# Editing an antibody Fv against UPF0235 protein EYN69_14495

The starting design is an antibody Fv directed at UPF0235 protein EYN69_14495. All structures and binding effects here are model predictions, and experiments might show something different.

Target sequence, possibly one domain of the protein: MQLTIKVIPNARKAKIVDDGVNLKVYVNAPAADNKANKAVIKALAAHYGVRKSAIHIISGVKSREKRIQINIPQ

Starting design: VH: QITLKESGPTLVKPTQTLTLTCTFSGFSLSSSLARISWIRQPPGKALEWLASILQVDLKIYNPSLKSRLTVTKDTSKNQVVLTMTNMDPVDTATYYCARRKGPALDYWGQGTLVTVSS VL: DIQMTQSPSSLSTSVGDRVTITCRASQDTDLYLAWYQQKPGKAPKLLIYDADDLESGVASRFSGSGSGTDFTFTISSLQPEDVATYFCQQSEESPPTFGQGTKLEIK

Numbering runs sequentially along each chain, without an antibody numbering scheme. Binder residues are labelled heavy or light.

Heavy Arg35 forms a salt bridge with target Asp18 and a hydrogen bond to target His47. The heavy CDR2 loop lies against target Met1, Tyr48, Val50 and Ile72, while heavy CDR3 meets the target helix at Ala46 and His47. The light chain faces lysines: light Asp52 and Asp53 pair with target Lys13, light Glu92 pairs with target Lys52, and light Tyr32 rests on target Lys42 and Ala46.

## Trial 1

Threonine goes in place of heavy Pro103, which sits against target Ala46. Engineered into the starting design, this edit is predicted to loosen binding greatly. No reliable bound structure emerges, so contacts cannot explain the loss. Proline restricts the backbone and may help shape heavy CDR3. The starting design remains the current lead.

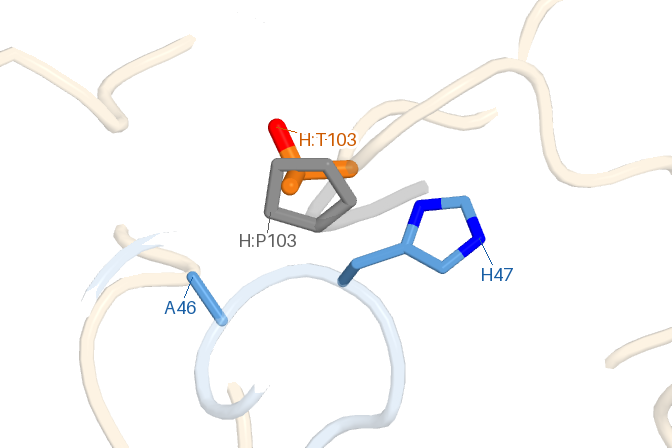
Threonine (orange) in place of heavy Pro103 (gray), with target Ala46 and His47 in blue. Dashes in these pictures mark polar contacts in a single prediction; the text goes by what most predictions agree on, which may be fewer bonds.

## Trial 2

Aspartate goes in place of light Glu93, a CDR3 residue with no lasting target contact. For this variant, we'd expect much stronger binding than the current lead's. Light Asp93 forms a salt bridge with target Arg51, which also gains a hydrogen bond from the light Ser94 backbone, and heavy Lys66 bonds to the backbone of target Pro73. The shorter side chain may position the same negative charge better. The edit carries forward.

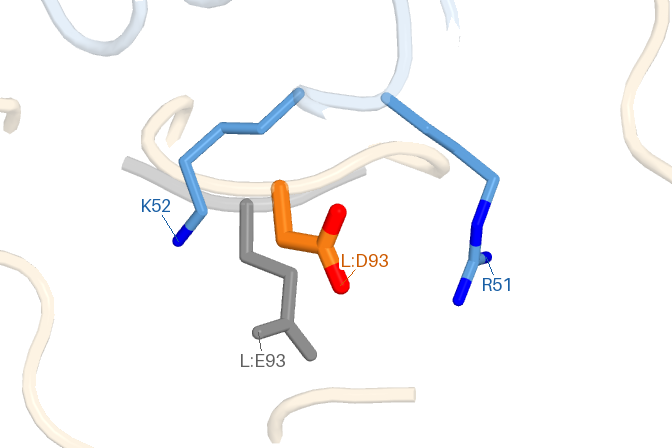
Aspartate in place of light Glu93, with target Arg51 and Lys52.

## Trial 3

This trial looks at arginine in place of heavy Gln55, which rests on target Met1. The predicted call is sharply reduced binding. The arginine only grazes target Leu3 and Tyr48. Its length or positive charge may be ill suited to the largely nonpolar surface near the target's amino terminus. Glutamine stays.

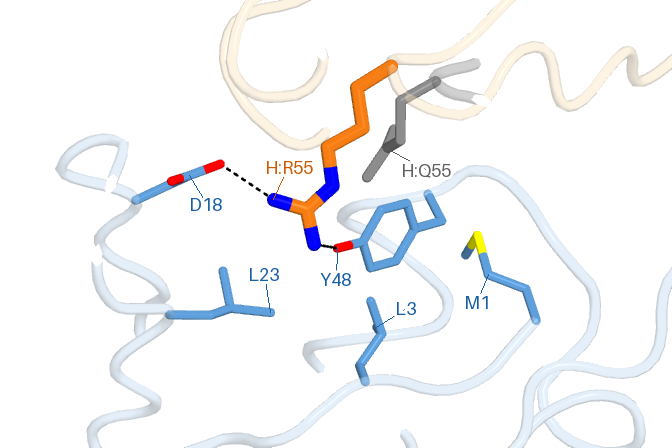
Arginine in place of heavy Gln55, with target Met1, Leu3 and Tyr48.

## Trial 4

Tryptophan goes in place of heavy Leu54, a CDR2 contact for target Tyr48. After this edit, the modelled binder holds on far more loosely than the current lead. Tryptophan reaches target Met1 as well as Tyr48, but heavy Arg35 loses its bonds to target Asp18 and His47, and heavy Leu33 leaves target Gly20. The bulky ring probably disturbs the neighbouring contacts, and the edit is dropped.

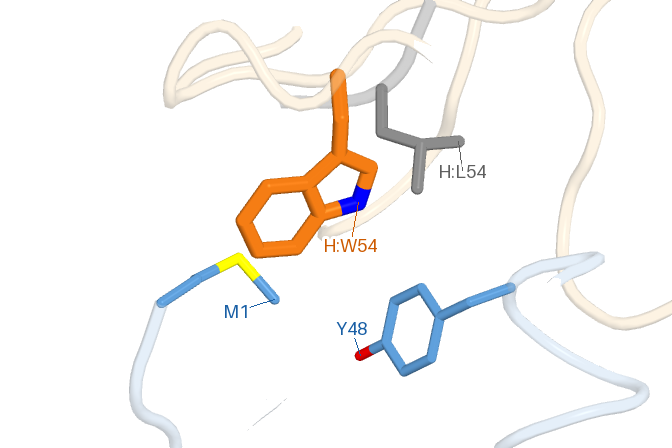
Tryptophan in place of heavy Leu54, with target Met1 and Tyr48.

## Trial 5

This trial combines glutamate in place of heavy Val56, valine in place of heavy Leu58, isoleucine in place of light Leu31 and alanine in place of light Ser91. Both heavy residues touch target Met1, with heavy Leu58 also reaching target Ile72. Light Leu31 lies on target Lys13, and light Ser91 brushes target Ala46. Together, the edits seem to enhance predicted affinity.

Heavy Glu56 and Val58 stay on target Met1, light Ile31 adds target Ala14, and light Ala91 remains peripheral. The contact with target Ile72 disappears, as do the bonds gained in trial 2. Contacts do not readily explain the gain, and no single edit can be credited. All four carry forward into the current lead.

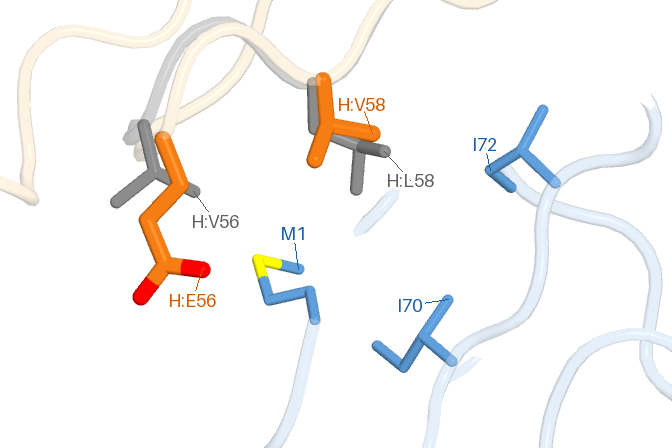
Valine in place of heavy Leu58 and glutamate in place of heavy Val56, with target Met1, Ile70 and Ile72.

## Trial 6

The edits are glutamine in place of heavy Arg35, arginine in place of heavy Gln55, aspartate in place of heavy Lys101 and tyrosine in place of light Glu92. Heavy Arg35 bonds to target Asp18 and His47, heavy Gln55 touches target Met1, and heavy Lys101 has no stable partner. Light Glu92 meets target Lys42 and Lys52. Engineered into the current lead, the set is predicted to loosen binding.

Heavy Gln35 bonds to the target Tyr48 backbone, heavy Arg55 skims target Gln2 and Leu3, and heavy Asp101 stays unengaged. Light Tyr92 keeps both lysine contacts but trades the salt bridge to target Lys52 for a hydrogen bond. Lost charge pairing may contribute. None of the edits is kept.

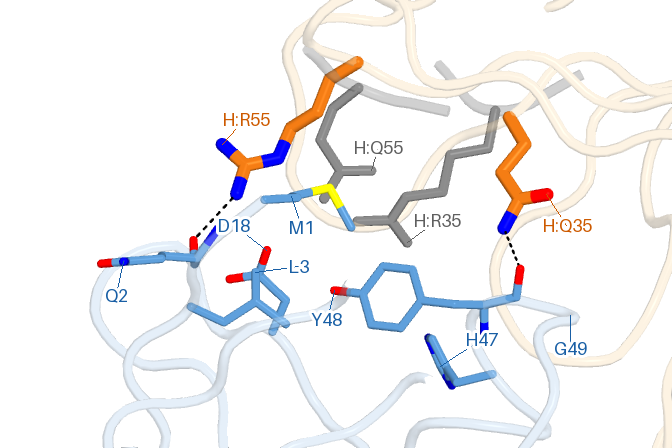
Glutamine in place of heavy Arg35 and arginine in place of heavy Gln55, with target Met1, Asp18, His47 and Tyr48.

## Trial 7

Serine goes in place of heavy Pro103, glutamine in place of light Ile31, alanine in place of light Tyr32 and tyrosine in place of light Asp52. The original proline and tyrosine lie on the target helix around Ala46, while the isoleucine and aspartate engage target Lys13. For this variant, we'd expect far weaker binding than the current lead's. Its placement is too uncertain to assign contacts. Removing helix packing and a salt bridge together may be too disruptive, and the set is dropped.

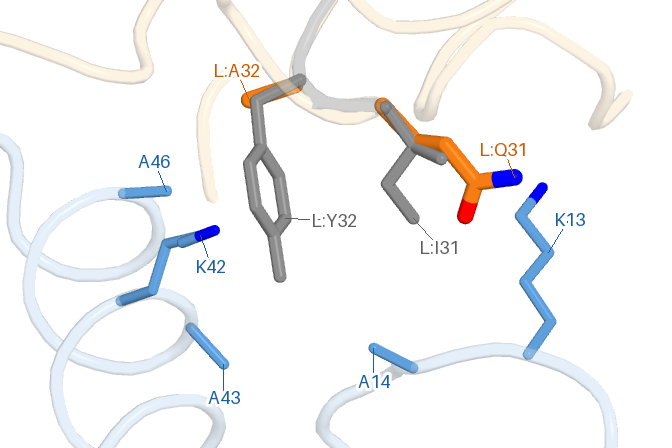
Alanine in place of light Tyr32 and glutamine in place of light Ile31, overlaid on the earlier pose with target Lys13, Ala14, Lys42 and Ala46.

## Trial 8

This trial isolates glutamine in place of heavy Arg35, the CDR1 partner of target Asp18 and His47. The predicted call is reduced binding. Glutamine instead lies against target Tyr48 and bonds to its backbone. Heavy Ser32 switches from target Gly20 to Asp18, and heavy Leu33 leaves target Asp19 and Gly20. Neutral hydrogen bonds probably cannot make up for the salt bridge. Arginine stays.

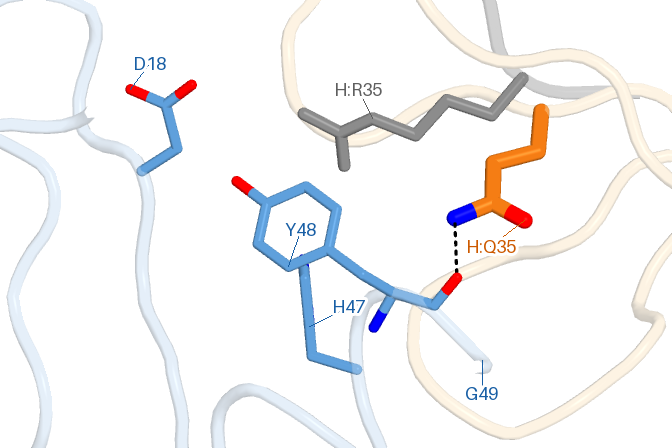
Glutamine in place of heavy Arg35, with target Asp18, His47 and Tyr48.

## Trial 9

The heavy chain takes lysine in place of Ser32, glutamine in place of Arg35, arginine in place of Gln55 and threonine in place of Pro103. On the target, the old residues contact Gly20, the Asp18 and His47 pair, Met1 and Ala46, respectively. After these edits, the binder is expected to hold on much more loosely than the current lead. No dependable pose is available to explain this, though all but the lysine edit have already fared poorly alone. The lead is unchanged.

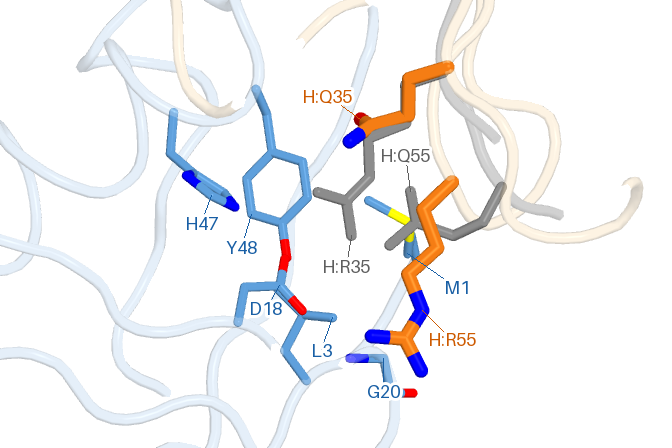
Arginine in place of heavy Gln55 and glutamine in place of heavy Arg35, overlaid on the earlier pose with target Met1, Asp18, His47 and Tyr48.

## Trial 10

Threonine in place of heavy Pro103 returns alone, now in the current lead, where the proline still touches target Ala46. The edit seems to diminish predicted affinity. Threonine keeps that contact, and light Asp93 and Ser94 regain target Arg51, while heavy Glu56 leaves target Met1. Since the local packing survives, proline's advantage may lie in its rigidity. Proline stays.

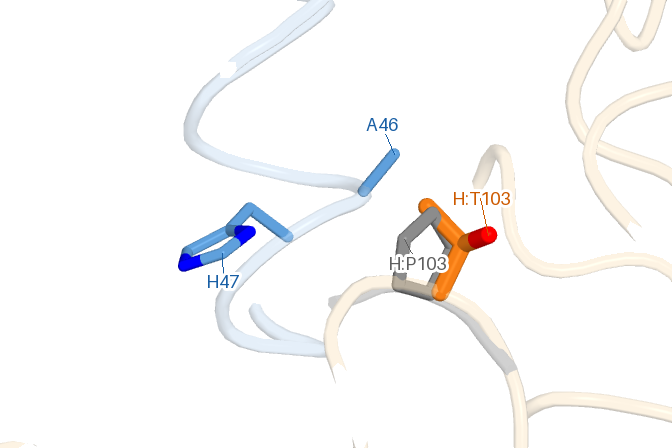
Threonine in place of heavy Pro103, with target Ala46 and His47.

## Trial 11

Leucine goes in place of heavy Ser32, which hydrogen-bonds from CDR1 to the backbone of target Gly20. Engineered into the current lead, the edit roughly preserves predicted binding. Leucine rests against that glycine, and heavy Lys66 gains a bond to the target Gln74 backbone. These contacts may offset the lost hydrogen bond. The edit is not carried forward.

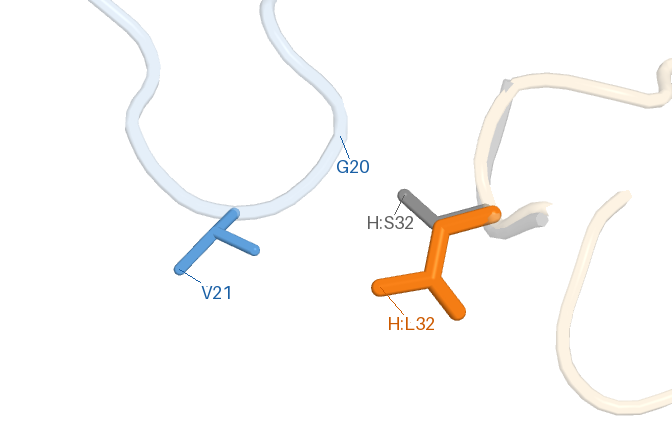
Leucine in place of heavy Ser32, with target Gly20 and Val21.

## Trial 12

Threonine goes in place of light Ser94, a CDR3 residue lying against target Val50. For this variant, we'd expect much weaker binding than the current lead's. Threonine gives up that contact and hydrogen-bonds to the backbone of target Gly49. Its extra methyl group may crowd the site, although the contacts hardly explain so large a loss. Serine stays.

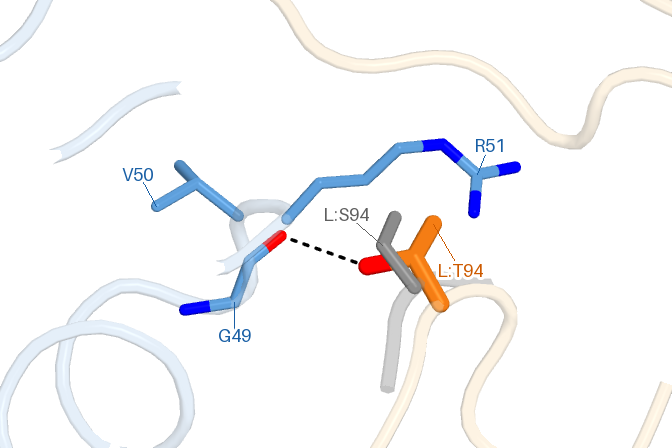
Threonine in place of light Ser94, with target Gly49, Val50 and Arg51.

## Trial 13

This trial looks at leucine in place of heavy Ile60, which meets target Val50 from CDR2. The predicted call is reduced binding. Leucine touches target Val50 and Ile72, and other contacts appear, including the salt bridge from light Asp93 to target Arg51. These gains leave the result unexplained, though isoleucine's branching near the backbone may fit better. The edit is dropped.

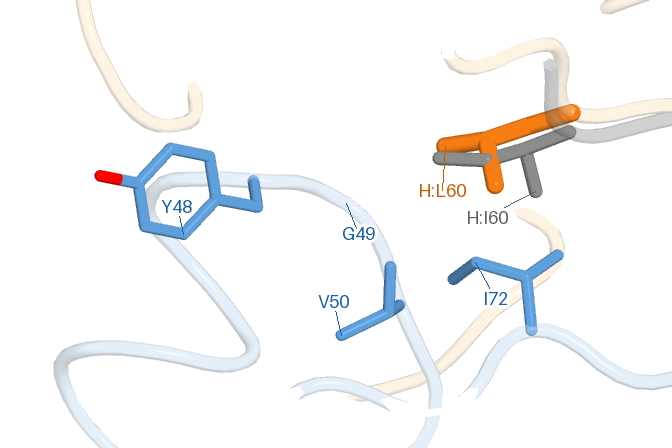
Leucine in place of heavy Ile60, with target Val50 and Ile72.

## Trial 14

Serine goes in place of heavy Arg100, which hydrogen-bonds from CDR3 to the backbone of target Ala46 and His47. After this edit, the modelled binder holds on more loosely than the current lead. Serine makes no persistent contact, and heavy Ser32 and Leu33 lose contacts around target Gly20, although heavy Arg35 and Pro103 gain some on the helix. Serine is probably too short to reach the carbonyls at the helix end. Arginine stays.

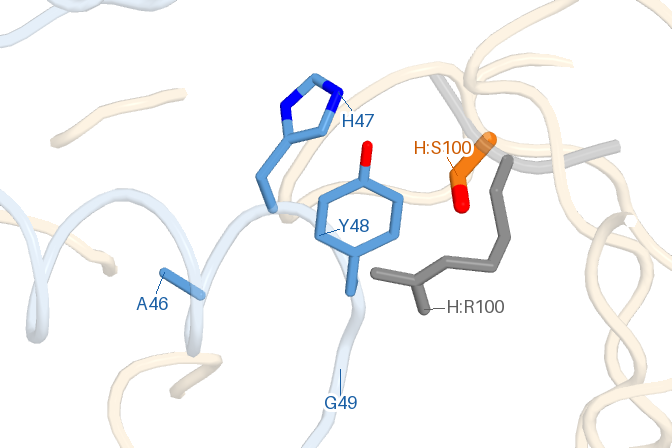
Serine in place of heavy Arg100, with target Ala46, His47 and Tyr48.

## Trial 15

Leucine goes in place of light Asp30, a CDR1 residue that lies against target Lys42 and forms a salt bridge with it. The edit seems to diminish predicted affinity severely. Leucine still touches the lysine but cannot pair with its charge, a likely cause of the loss. Light Ser94 also leaves target Val50, and new light-chain bonds to target Arg12 and Ala14 apparently do not compensate. Aspartate stays.

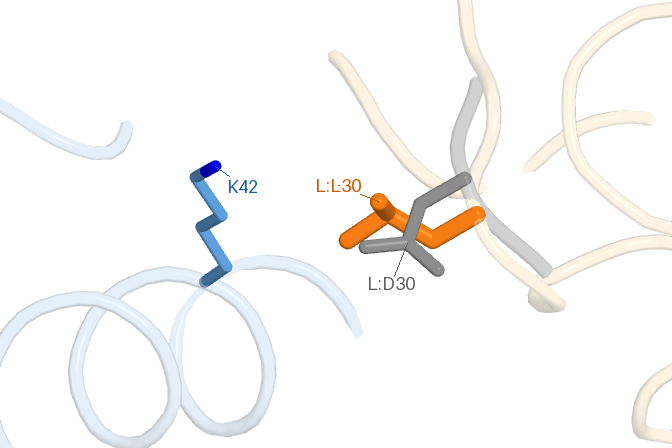
Leucine in place of light Asp30, with target Lys42.

## Trial 16

The edits are leucine in place of heavy Ser32, arginine in place of heavy Gln55, leucine in place of heavy Val58 and serine in place of light Ala91. Beforehand, heavy Ser32 bonds to target Gly20, heavy Gln55 and Val58 touch target Met1, and light Ala91 grazes target Ala46. Engineered into the current lead, the set is predicted to loosen binding.

Each position keeps its target neighbour, heavy Leu58 adds target Ile72, and the bonds from trial 2 return, so contacts do not explain the decline. Heavy Arg55 is a suspect given trial 3, but its effect is not isolated here. The set is dropped.

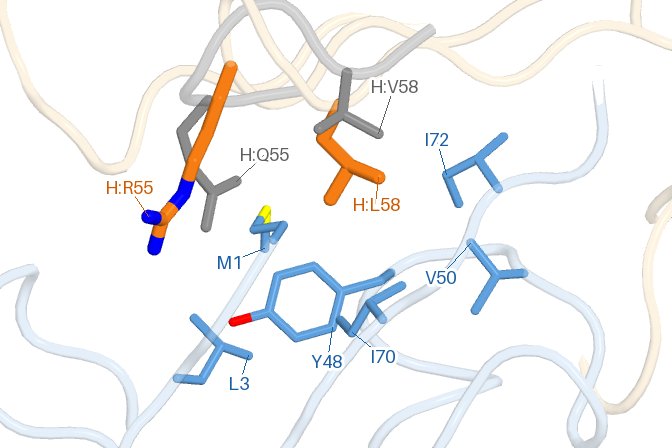
Leucine in place of heavy Val58 and arginine in place of heavy Gln55, with target Met1, Tyr48 and Ile72.

## The resulting design

The best design is the trial 5 variant, predicted to bind far better than the start, with moderate confidence in its modelled interface. Its new residues are heavy Glu56 and Val58 and light Ile31, Ala91 and Asp93.

Final design: VH: QITLKESGPTLVKPTQTLTLTCTFSGFSLSSSLARISWIRQPPGKALEWLASILQEDVKIYNPSLKSRLTVTKDTSKNQVVLTMTNMDPVDTATYYCARRKGPALDYWGQGTLVTVSS VL: DIQMTQSPSSLSTSVGDRVTITCRASQDTDIYLAWYQQKPGKAPKLLIYDADDLESGVASRFSGSGSGTDFTFTISSLQPEDVATYFCQQAEDSPPTFGQGTKLEIK

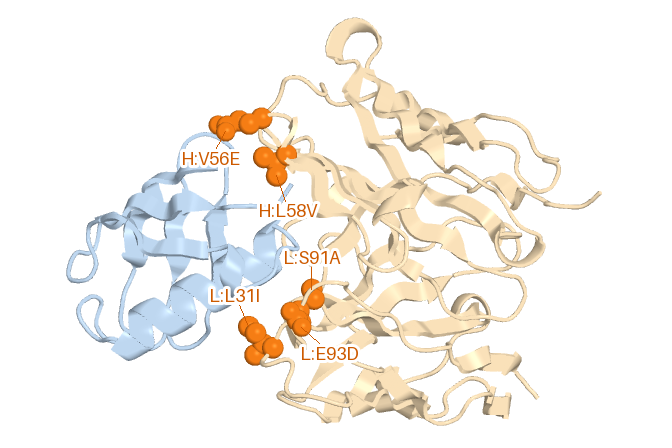
The whole final complex, with the target pale blue, the binder pale orange and side chains that differ from the start as orange spheres.

## What this target wants from a binder

The predictions favor acidic light-chain residues facing the target's lysines. Light Asp30 against target Lys42 has the most direct support, while light Asp52 and Asp53 pair with target Lys13 and light Glu92 with target Lys52. Aspartate is strongly favored over glutamate at light 93, although its salt bridge to target Arg51 is absent from the final model.

On the heavy chain, the predictions favor long, positive side chains at two sites: Arg35 for target Asp18 and His47, and Arg100 for the backbone at the helix end. Around these, they favor heavy Pro103 on target Ala46, heavy Leu54 on target Tyr48, neutral heavy Gln55 by target Met1, and heavy Ile60 and small light Ser94 on target Val50. Heavy 32 accepts serine or leucine.

The predictions argue against neutralizing light Asp30 or either of those arginines, and against tryptophan at heavy 54, arginine at heavy 55 or threonine at heavy 103. Even conservative swaps beside target Val50 weaken predicted binding, and added contacts alone are a poor guide to improvement.